A tryptophan, the bulkiest of the amino acids, sits on a β-strand of the antitoxin HicB from Knoellia. Together with nearby strands, loops and one face of a helix, it forms the target site for a 63-residue minibinder. All structures and effects on binding described here are inferred by computation, and none has been observed in an experiment.

Target sequence: MSRPTYRVDALKREGWWLLTSPDAPGAVSQVRTLGQADEHAREAIAFVLGLAEDSFDLTVVPELPKALQAKVSKAKQGIRDLEALQREAGAMSREAVQELAAAGFKGREIAVVLGVSPQRVSQLAKSSGGPQQRVTARATPRSRAASMPAATKNGAARRK

Starting binder: GNSIILYKKDGKLWVRLRIDTPKGKKYKDKELPYDSNLSVEEYEKIFAEMREELPELAKKEFQ

Backbone model:
Amino acid sequence: MSRPTYRVDALKREGWWLLTSPDAPGAVSQVRTLGQADEHAREAIAFVLGLAEDSFDLTVVPELPKALQAKVSKAKQGIRDLEALQREAGAMSREAVQELAAAGFKGREIAVVLGVSPQRVSQLAKSSGGPQQRVTARATPRSRAASMPAATKNGAARRK
Amino acid sequence: GNSIILYKKDGKLWVRLRIDTPKGKKYKDKELPYDSNLSVEEYEKIFAEMREELPELAKKEFQ
Repeated sequence: MSRPTYRVDALKREGWWLLTSPDAPGAVSQVRTLGQADEHAREAIAFVLGLAEDSFDLTVVPELPKALQAKVSKAKQGIRDLEALQREAGAMSREAVQELAAAGFKGREIAVVLGVSPQRVSQLAKSSGGPQQRVTARATPRSRAASMPAATKNGAARRK
Repeated sequence: GNSIILYKKDGKLWVRLRIDTPKGKKYKDKELPYDSNLSVEEYEKIFAEMREELPELAKKEFQ
């Protein structure tokens, strides 16, 4: 079973943060800095709900001045977009490695084609789960022709 | 350091006194005679009062 995650709203008033939770309405505490919020809200929530402090997670949501809400939202969106692009590029790279390998390119040749290190090619191939991946036959034969004397059956170079 | 945390539980307001000692954290819970539907401002007043009293409350409750 997954651990529950409870929300903690932090309201800044006169140099202090008041901590409340819609998931534990009676859990009220106060801290000087947001860095203290997890510990104190955790103690309050655990007491009110009768839980072990280590049986749940918290998400602290601080109240923001209206003038900063749009700026913070835009910055957060930019971070999410970067993360999504990184995941997408990783997925595309793994697929490209699979297709090039199935088309007969060797690991060092794949590295040249993709502009990454041979170590990176090996990592991408390993995370894709092995040589049984399907391939579209759009690969350039240039590297294959250059490697004909090493035309070990691809199996010899790729045996594990 | 010592601290005070307020809780609502069973329709009542409670305070938890926490004392950090060399042996670990020690706790004492005490019911307060306040309405459990307090506003943020009312909580702030209670916390401010109790912060002024924290050293004496800790001594009284953990003697």

The binder has three strands and a helix, and at the outset the calculation cannot place it on HicB with confidence. Each variant is made from, and compared with, the best design so far, called the template.

The first variant changes arginine 18 to glutamine in the binder's second strand and is disfavored by the calculation. The mutation removes a positive charge, but neither design has a reliable bound structure, so contacts cannot explain the result.

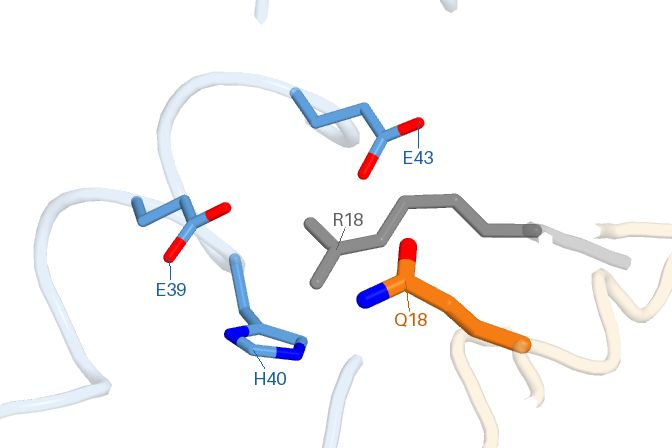
Arginine 18 (gray) to glutamine (orange), with target residues Glu39, His40 and Glu43 in blue. Here and below, any dashes link polar atoms that lie close in one sampled model; only those that persist from model to model count as bonds in the text.

Mutating glutamate 44 to valine in the binder's helix makes predicted binding stronger. The binder now takes up a defined position, with its Val44 against target Arg13. Glutamate might seem the natural partner for arginine, but arginine also has a hydrocarbon stem, which a small nonpolar side chain may cover well. This variant becomes the template.

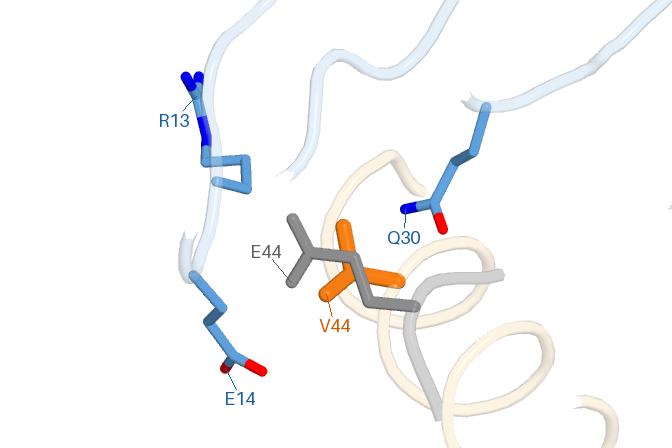
Glutamate 44 to valine, with target Arg13, Glu14 and Gln30.

Lysine 25 to phenylalanine, paired with tyrosine 43 to glutamate, underperforms in silico. In the template, Lys25 on the third strand only grazes target Glu43, while Tyr43 on the helix rests on target Leu18 and Val28. The variant has no dependable placement. A charge facing that nonpolar patch is a plausible cause, though the two mutations are not tested separately.

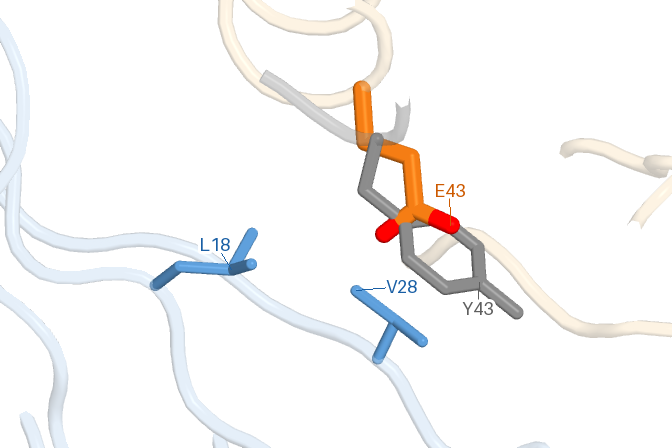
Tyrosine 43 to glutamate, beside target Leu18 and Val28.

With isoleucine 5 changed to glutamine in the first strand, predicted binding is weaker. The isoleucine packs against Glu43 and Ala44 of the target helix. Glutamine instead meets target Ser29 and hydrogen-bonds to the backbone of target His40, while binder Tyr7 gains contact with target Val48. These additions apparently do not repay the loss of nonpolar packing at position 5.

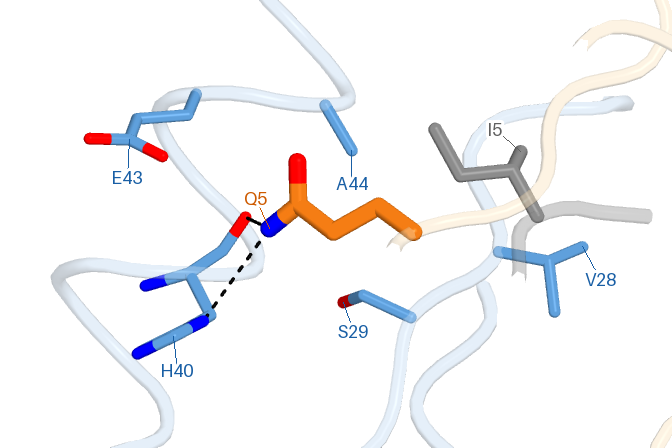
Isoleucine 5 to glutamine, among target Val28, Ser29, His40, Glu43 and Ala44.

Combining isoleucine 4 to asparagine with valine 44 to leucine is computed to be highly unfavorable. Binder Ile4 only brushes target Ser29 and Gln30, and Val44 lies on target Arg13; once both are replaced, the complex is uncertain. Asparagine may suit the first strand poorly, or the longer leucine may fit badly, and this variant cannot distinguish the two.

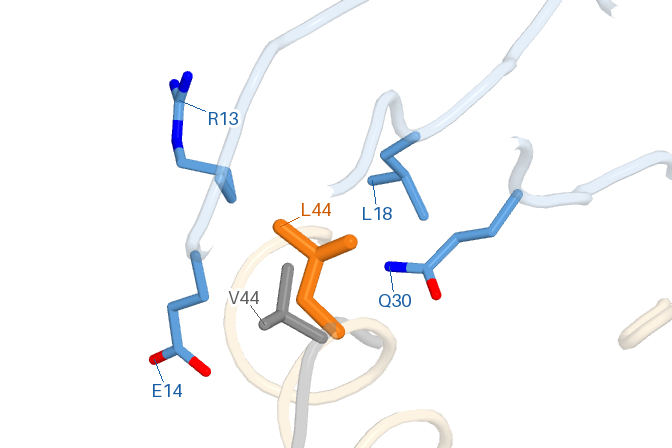
Valine 44 to leucine, overlaid on the template's pose, with target Arg13, Glu14, Leu18 and Gln30.

The next variant carries isoleucine 5 to tyrosine, tyrosine 7 to valine and arginine 51 to asparagine, and its predicted binding is far weaker. In the template, Ile5 meets the target helix, Tyr7 leans on target Phe47, and Arg51, on the binder's helix, lies against target Trp16 while hydrogen-bonding to target Gln30. With all of these altered together, no reliable binding mode remains.

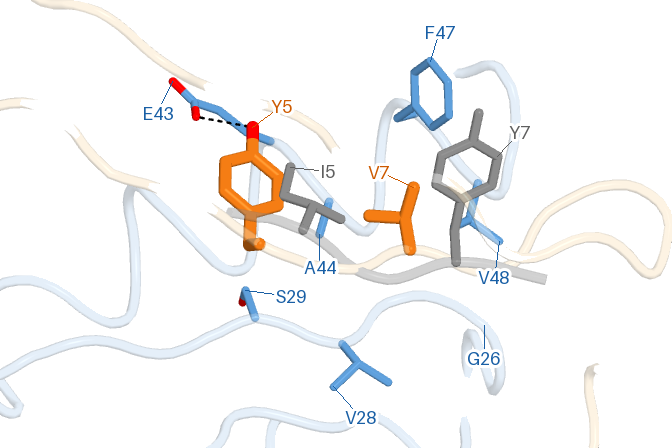
Isoleucine 5 to tyrosine and tyrosine 7 to valine, with target residues including Glu43, Ala44 and Phe47.

Isoleucine 5 to tyrosine on its own leaves predicted binding about the same. The ring keeps the contacts with target Glu43 and Ala44 and also reaches target Ser29 and Phe47, so touching more residues need not bring a gain. Its tolerance suggests that the preceding loss involves position 7, position 51 or the combination. The template keeps isoleucine.

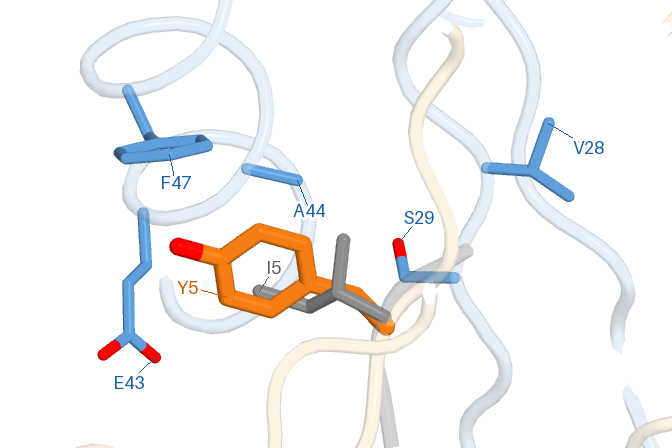
Isoleucine 5 to tyrosine, among target Val28, Ser29, Glu43, Ala44 and Phe47.

Serine 3 to glutamate, isoleucine 4 to glutamine and arginine 18 to histidine are together strongly disfavored by the calculation. Binder Ser3 lightly touches target His40 and Glu43, Ile4 is similarly peripheral, and Arg18 forms a salt bridge with target Glu43. The variant cannot be placed confidently. Adding an acid near that glutamate while removing a positive partner could be responsible.

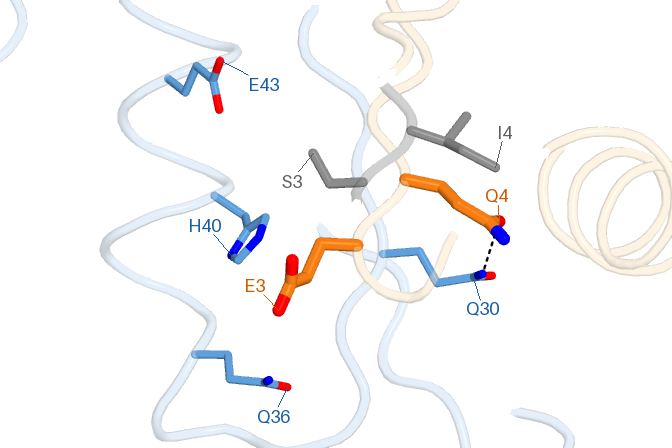
Serine 3 to glutamate and isoleucine 4 to glutamine, with target Gln30, Gln36, His40 and Glu43.

Changing the binder's phenylalanine 47 to leucine is computed to be unfavorable. From the helix, the phenylalanine spans target Leu18, Val28, Ser29 and Gln30, whereas leucine retains only Gln30, against which binder Arg51 now also packs. Hydrophobicity alone seems insufficient here: the broad ring probably covers the target's strands in a way leucine cannot.

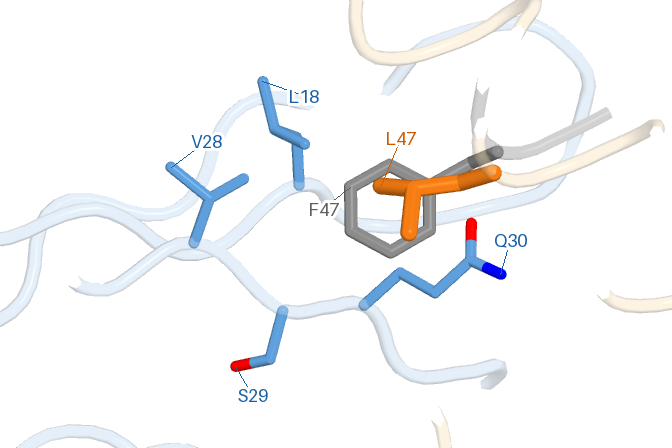
Binder phenylalanine 47 to leucine, with target Leu18, Val28, Ser29 and Gln30.

Arginine 16 to glutamine with lysine 25 to phenylalanine makes little difference in silico, and neither is kept. On the second strand, glutamine packs against target Phe47 as arginine does, which suggests that this contact needs no charge. Binder Phe25 finds no lasting partner, and Ile5 loses its contact with target Glu43.

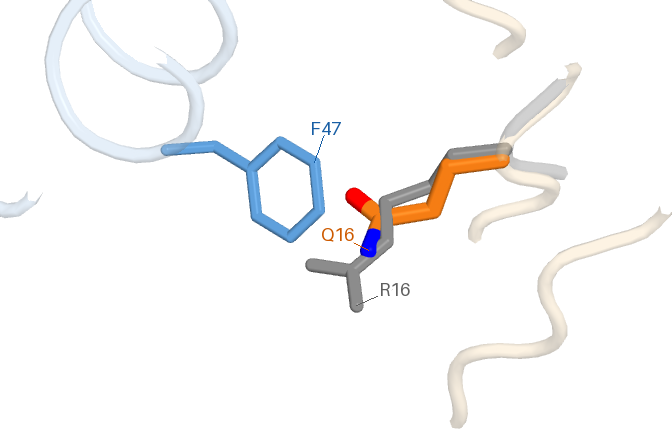
Arginine 16 to glutamine, beside target Phe47.

When the binder takes both phenylalanine 47 to serine and arginine 51 to phenylalanine, predicted binding is much weaker. Serine is too small to replace the ring across target Leu18 and Val28, and phenylalanine cannot reproduce the arginine's hydrogen bond to target Gln30. Either loss might explain why the binder no longer settles into a clear position.

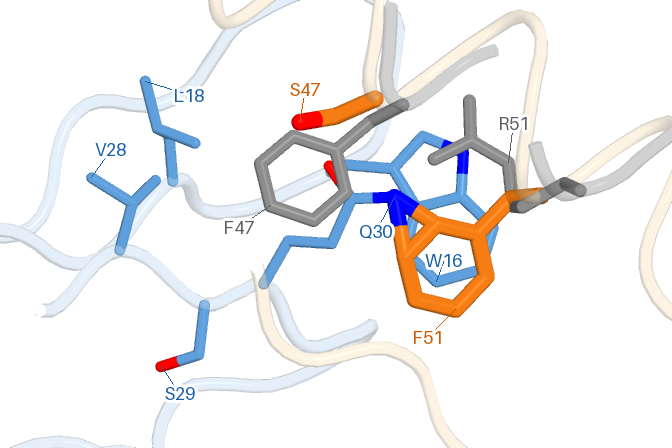
Phenylalanine 47 to serine and arginine 51 to phenylalanine, with target Trp16, Leu18, Val28, Ser29 and Gln30.

Aspartate 29 to phenylalanine, in the third strand, outperforms the template in silico. Aspartate hardly reaches target Phe47, but the new ring packs against it, and binder Arg16 gains packing and a salt bridge with target Glu43. Aromatic pairing probably helps, and removing the acid may also free Arg16 to face the target. Phe29 joins Val44 in the template.

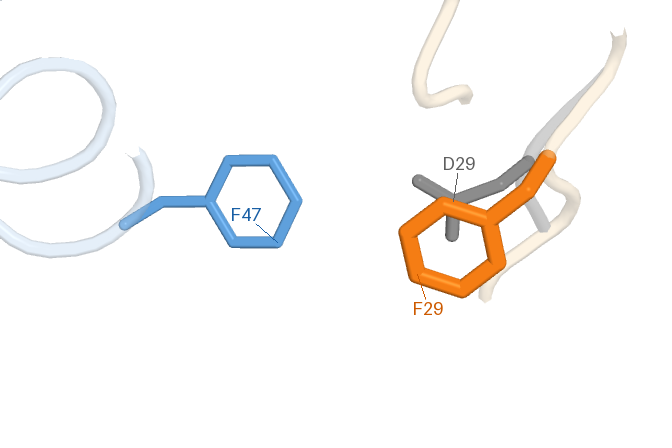
Aspartate 29 to phenylalanine, beside target Phe47.

The calculation is essentially indifferent to serine 36 to aspartate combined with methionine 50 to leucine. These binder positions, in a loop and the helix respectively, make no persistent contact with HicB before or after. The template is unchanged.

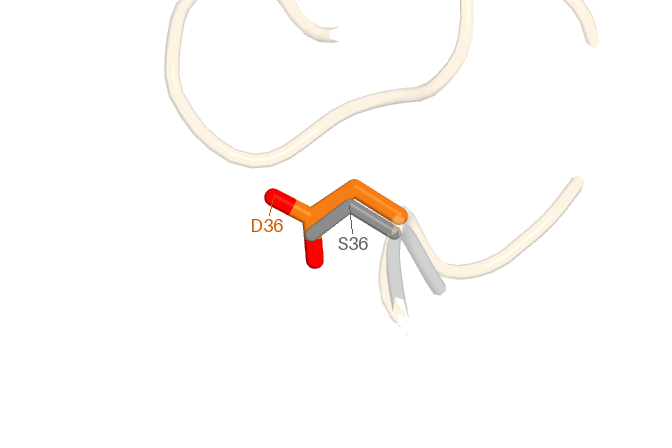
Serine 36 to aspartate, with no target residue near enough to draw.

Arginine 51 to phenylalanine, now alone, underperforms by a wide margin in silico. Arginine can lay its flat, charged end against target Trp16 and also donate a hydrogen bond to target Gln30. Phenylalanine offers a flat surface without charge or donor, and the modelled complex becomes unreliable. This isolates binder Arg51 as important, probably for its blend of packing and polarity.

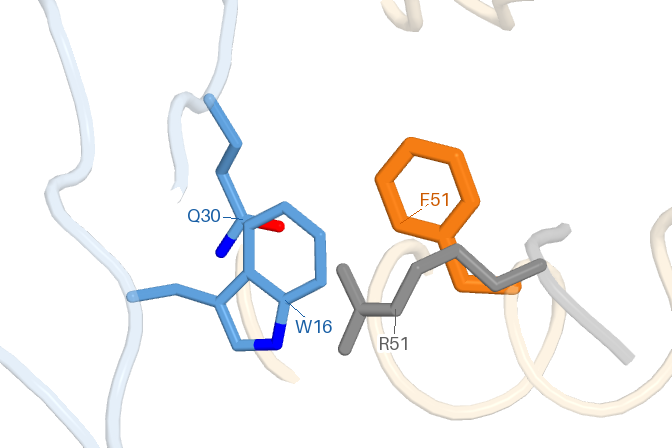
Arginine 51 to phenylalanine, overlaid on the template's pose, with target Trp16 and Gln30.

A variant with leucine 6 to valine, tyrosine 27 to asparagine and arginine 51 to valine is heavily disfavored by the calculation. Binder Leu6 shares a backbone hydrogen bond with target Val28, which valine could in principle keep, and Tyr27 on the third strand has no stable target contact. Losing Arg51 may be enough to explain why the binder's position becomes uncertain, although the other mutations could contribute.

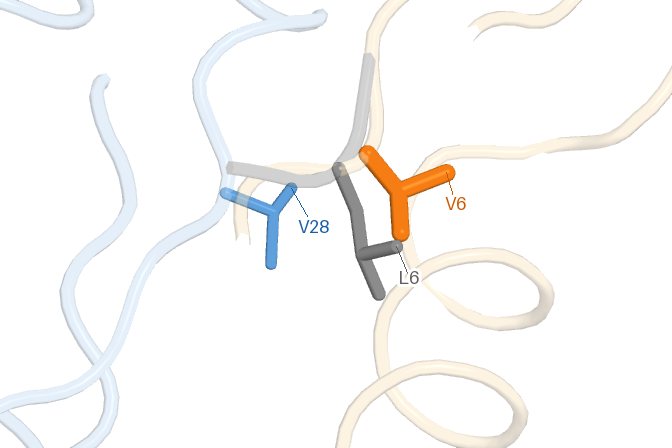
Leucine 6 to valine, beside target Val28.

Returning phenylalanine 29 to aspartate while changing valine 44 to threonine weakens predicted binding. Position 29 again only skims target Phe47, and binder Arg16 loses its hold on target Glu43. Threonine keeps valine's contacts with target Arg13 and Glu14, and that arginine gains packing from binder Val40 and a salt bridge from binder Glu41. The result fits an undoing of the earlier aromatic gain, but threonine's share is unknown.

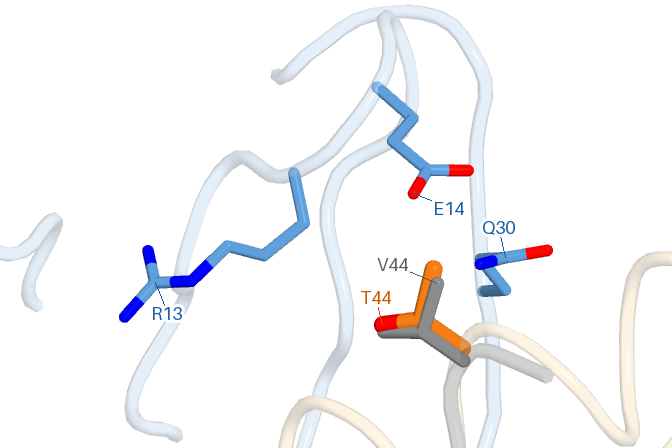
Valine 44 to threonine, with target Arg13, Glu14 and Gln30.

Leucine 13 to isoleucine, serine 36 to aspartate and phenylalanine 62 to asparagine are jointly favored by the calculation. They lie in the binder's second strand, a loop and the helix, and none holds a contact with HicB in either form. The contacts do not explain the gain, and all three mutations pass into the template.

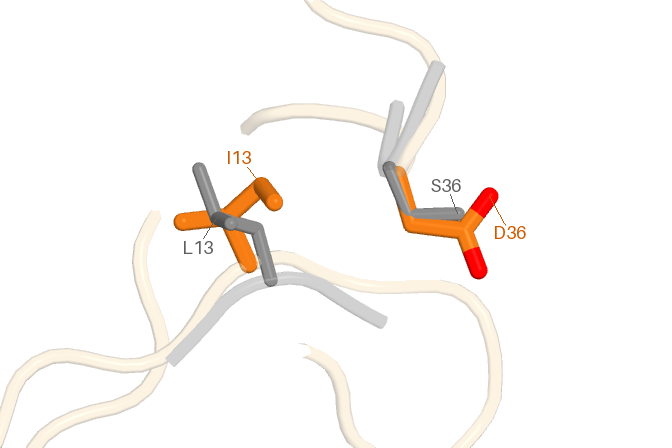
Leucine 13 to isoleucine and serine 36 to aspartate, with no target residue close enough to show.

Arginine 18 to methionine, phenylalanine 29 to tyrosine and glutamate 41 to lysine give roughly unchanged predicted binding. Methionine gives up the salt bridge and most of the packing with target Glu43, tyrosine maintains the ring contact with target Phe47, and lysine loses a marginal contact with target Arg13. Binder Arg18 thus appears replaceable in this combination, perhaps because Arg16 can also pair with the glutamate. The mutations are not carried forward.

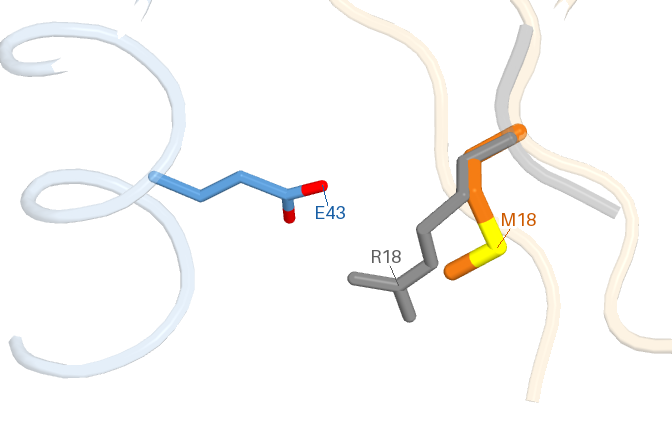
Arginine 18 to methionine, beside target Glu43.

Methionine 50 to leucine with proline 55 to glutamate is computed to be favorable, and the variant becomes the template. Neither helix position steadily touches HicB before or after. Elsewhere, binder Ser3 gains a hydrogen bond to target Glu43, while Arg18 stops packing against that residue but keeps its salt bridge. Replacing proline may steady the helix, and Leu50 appeared earlier in a neutral pair, but neither mutation is tested alone.

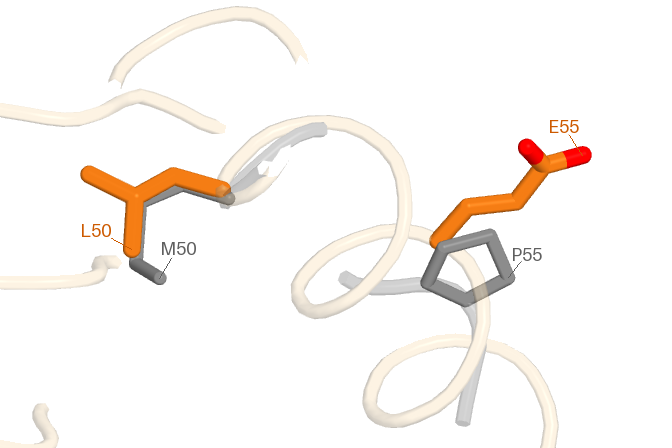
Methionine 50 to leucine and proline 55 to glutamate, with no target residue near enough to draw.

This template is the best design overall, with a confidently modelled interface and far stronger predicted binding than the start. It carries Ile13, Phe29, Asp36, Val44, Leu50, Glu55 and Asn62.

Final binder: GNSIILYKKDGKIWVRLRIDTPKGKKYKFKELPYDDNLSVEEYVKIFAELREELEELAKKENQ

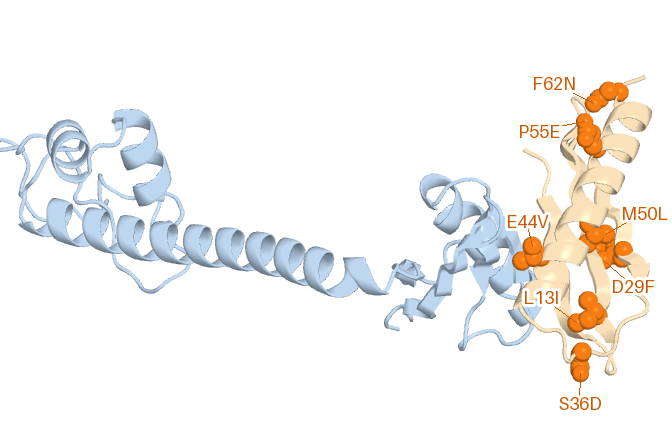
The whole final complex, with the target pale blue, the binder pale orange and side chains that differ from the start as orange spheres.

Over the target's strands, the predictions favor a binder helix with a largely nonpolar face. Binder Phe47 supplies a broad ring across target Leu18, Val28, Ser29 and Gln30, supported by Tyr43 on target Leu18 and Val28 and by Val40 on target Leu11 and Leu18. A compact valine at position 44 suits target Arg13 and Glu14, and arginine at position 51 serves both target Trp16 and Gln30.

The binder's strands carry the rest of the modelled interface. Leu6 bonds through its backbone to target Val28, and Lys8 rests on target Gly26. Position 5 accepts isoleucine or tyrosine against the target helix, and rings at positions 7 and 29 meet target Phe47. Target Glu43 is matched by positive charge from Arg16 and Arg18 and a hydrogen bond from Ser3.

The calculations argue most directly against shrinking binder Phe47, exchanging Arg51 for a nonpolar residue, and having glutamine at position 5 or an acid at position 29 or 44. Acids at binder positions 3 and 43 are also suspect, though they appear only alongside other mutations. Positions away from the interface deserve attention too, since changes there can strengthen predicted binding without touching HicB.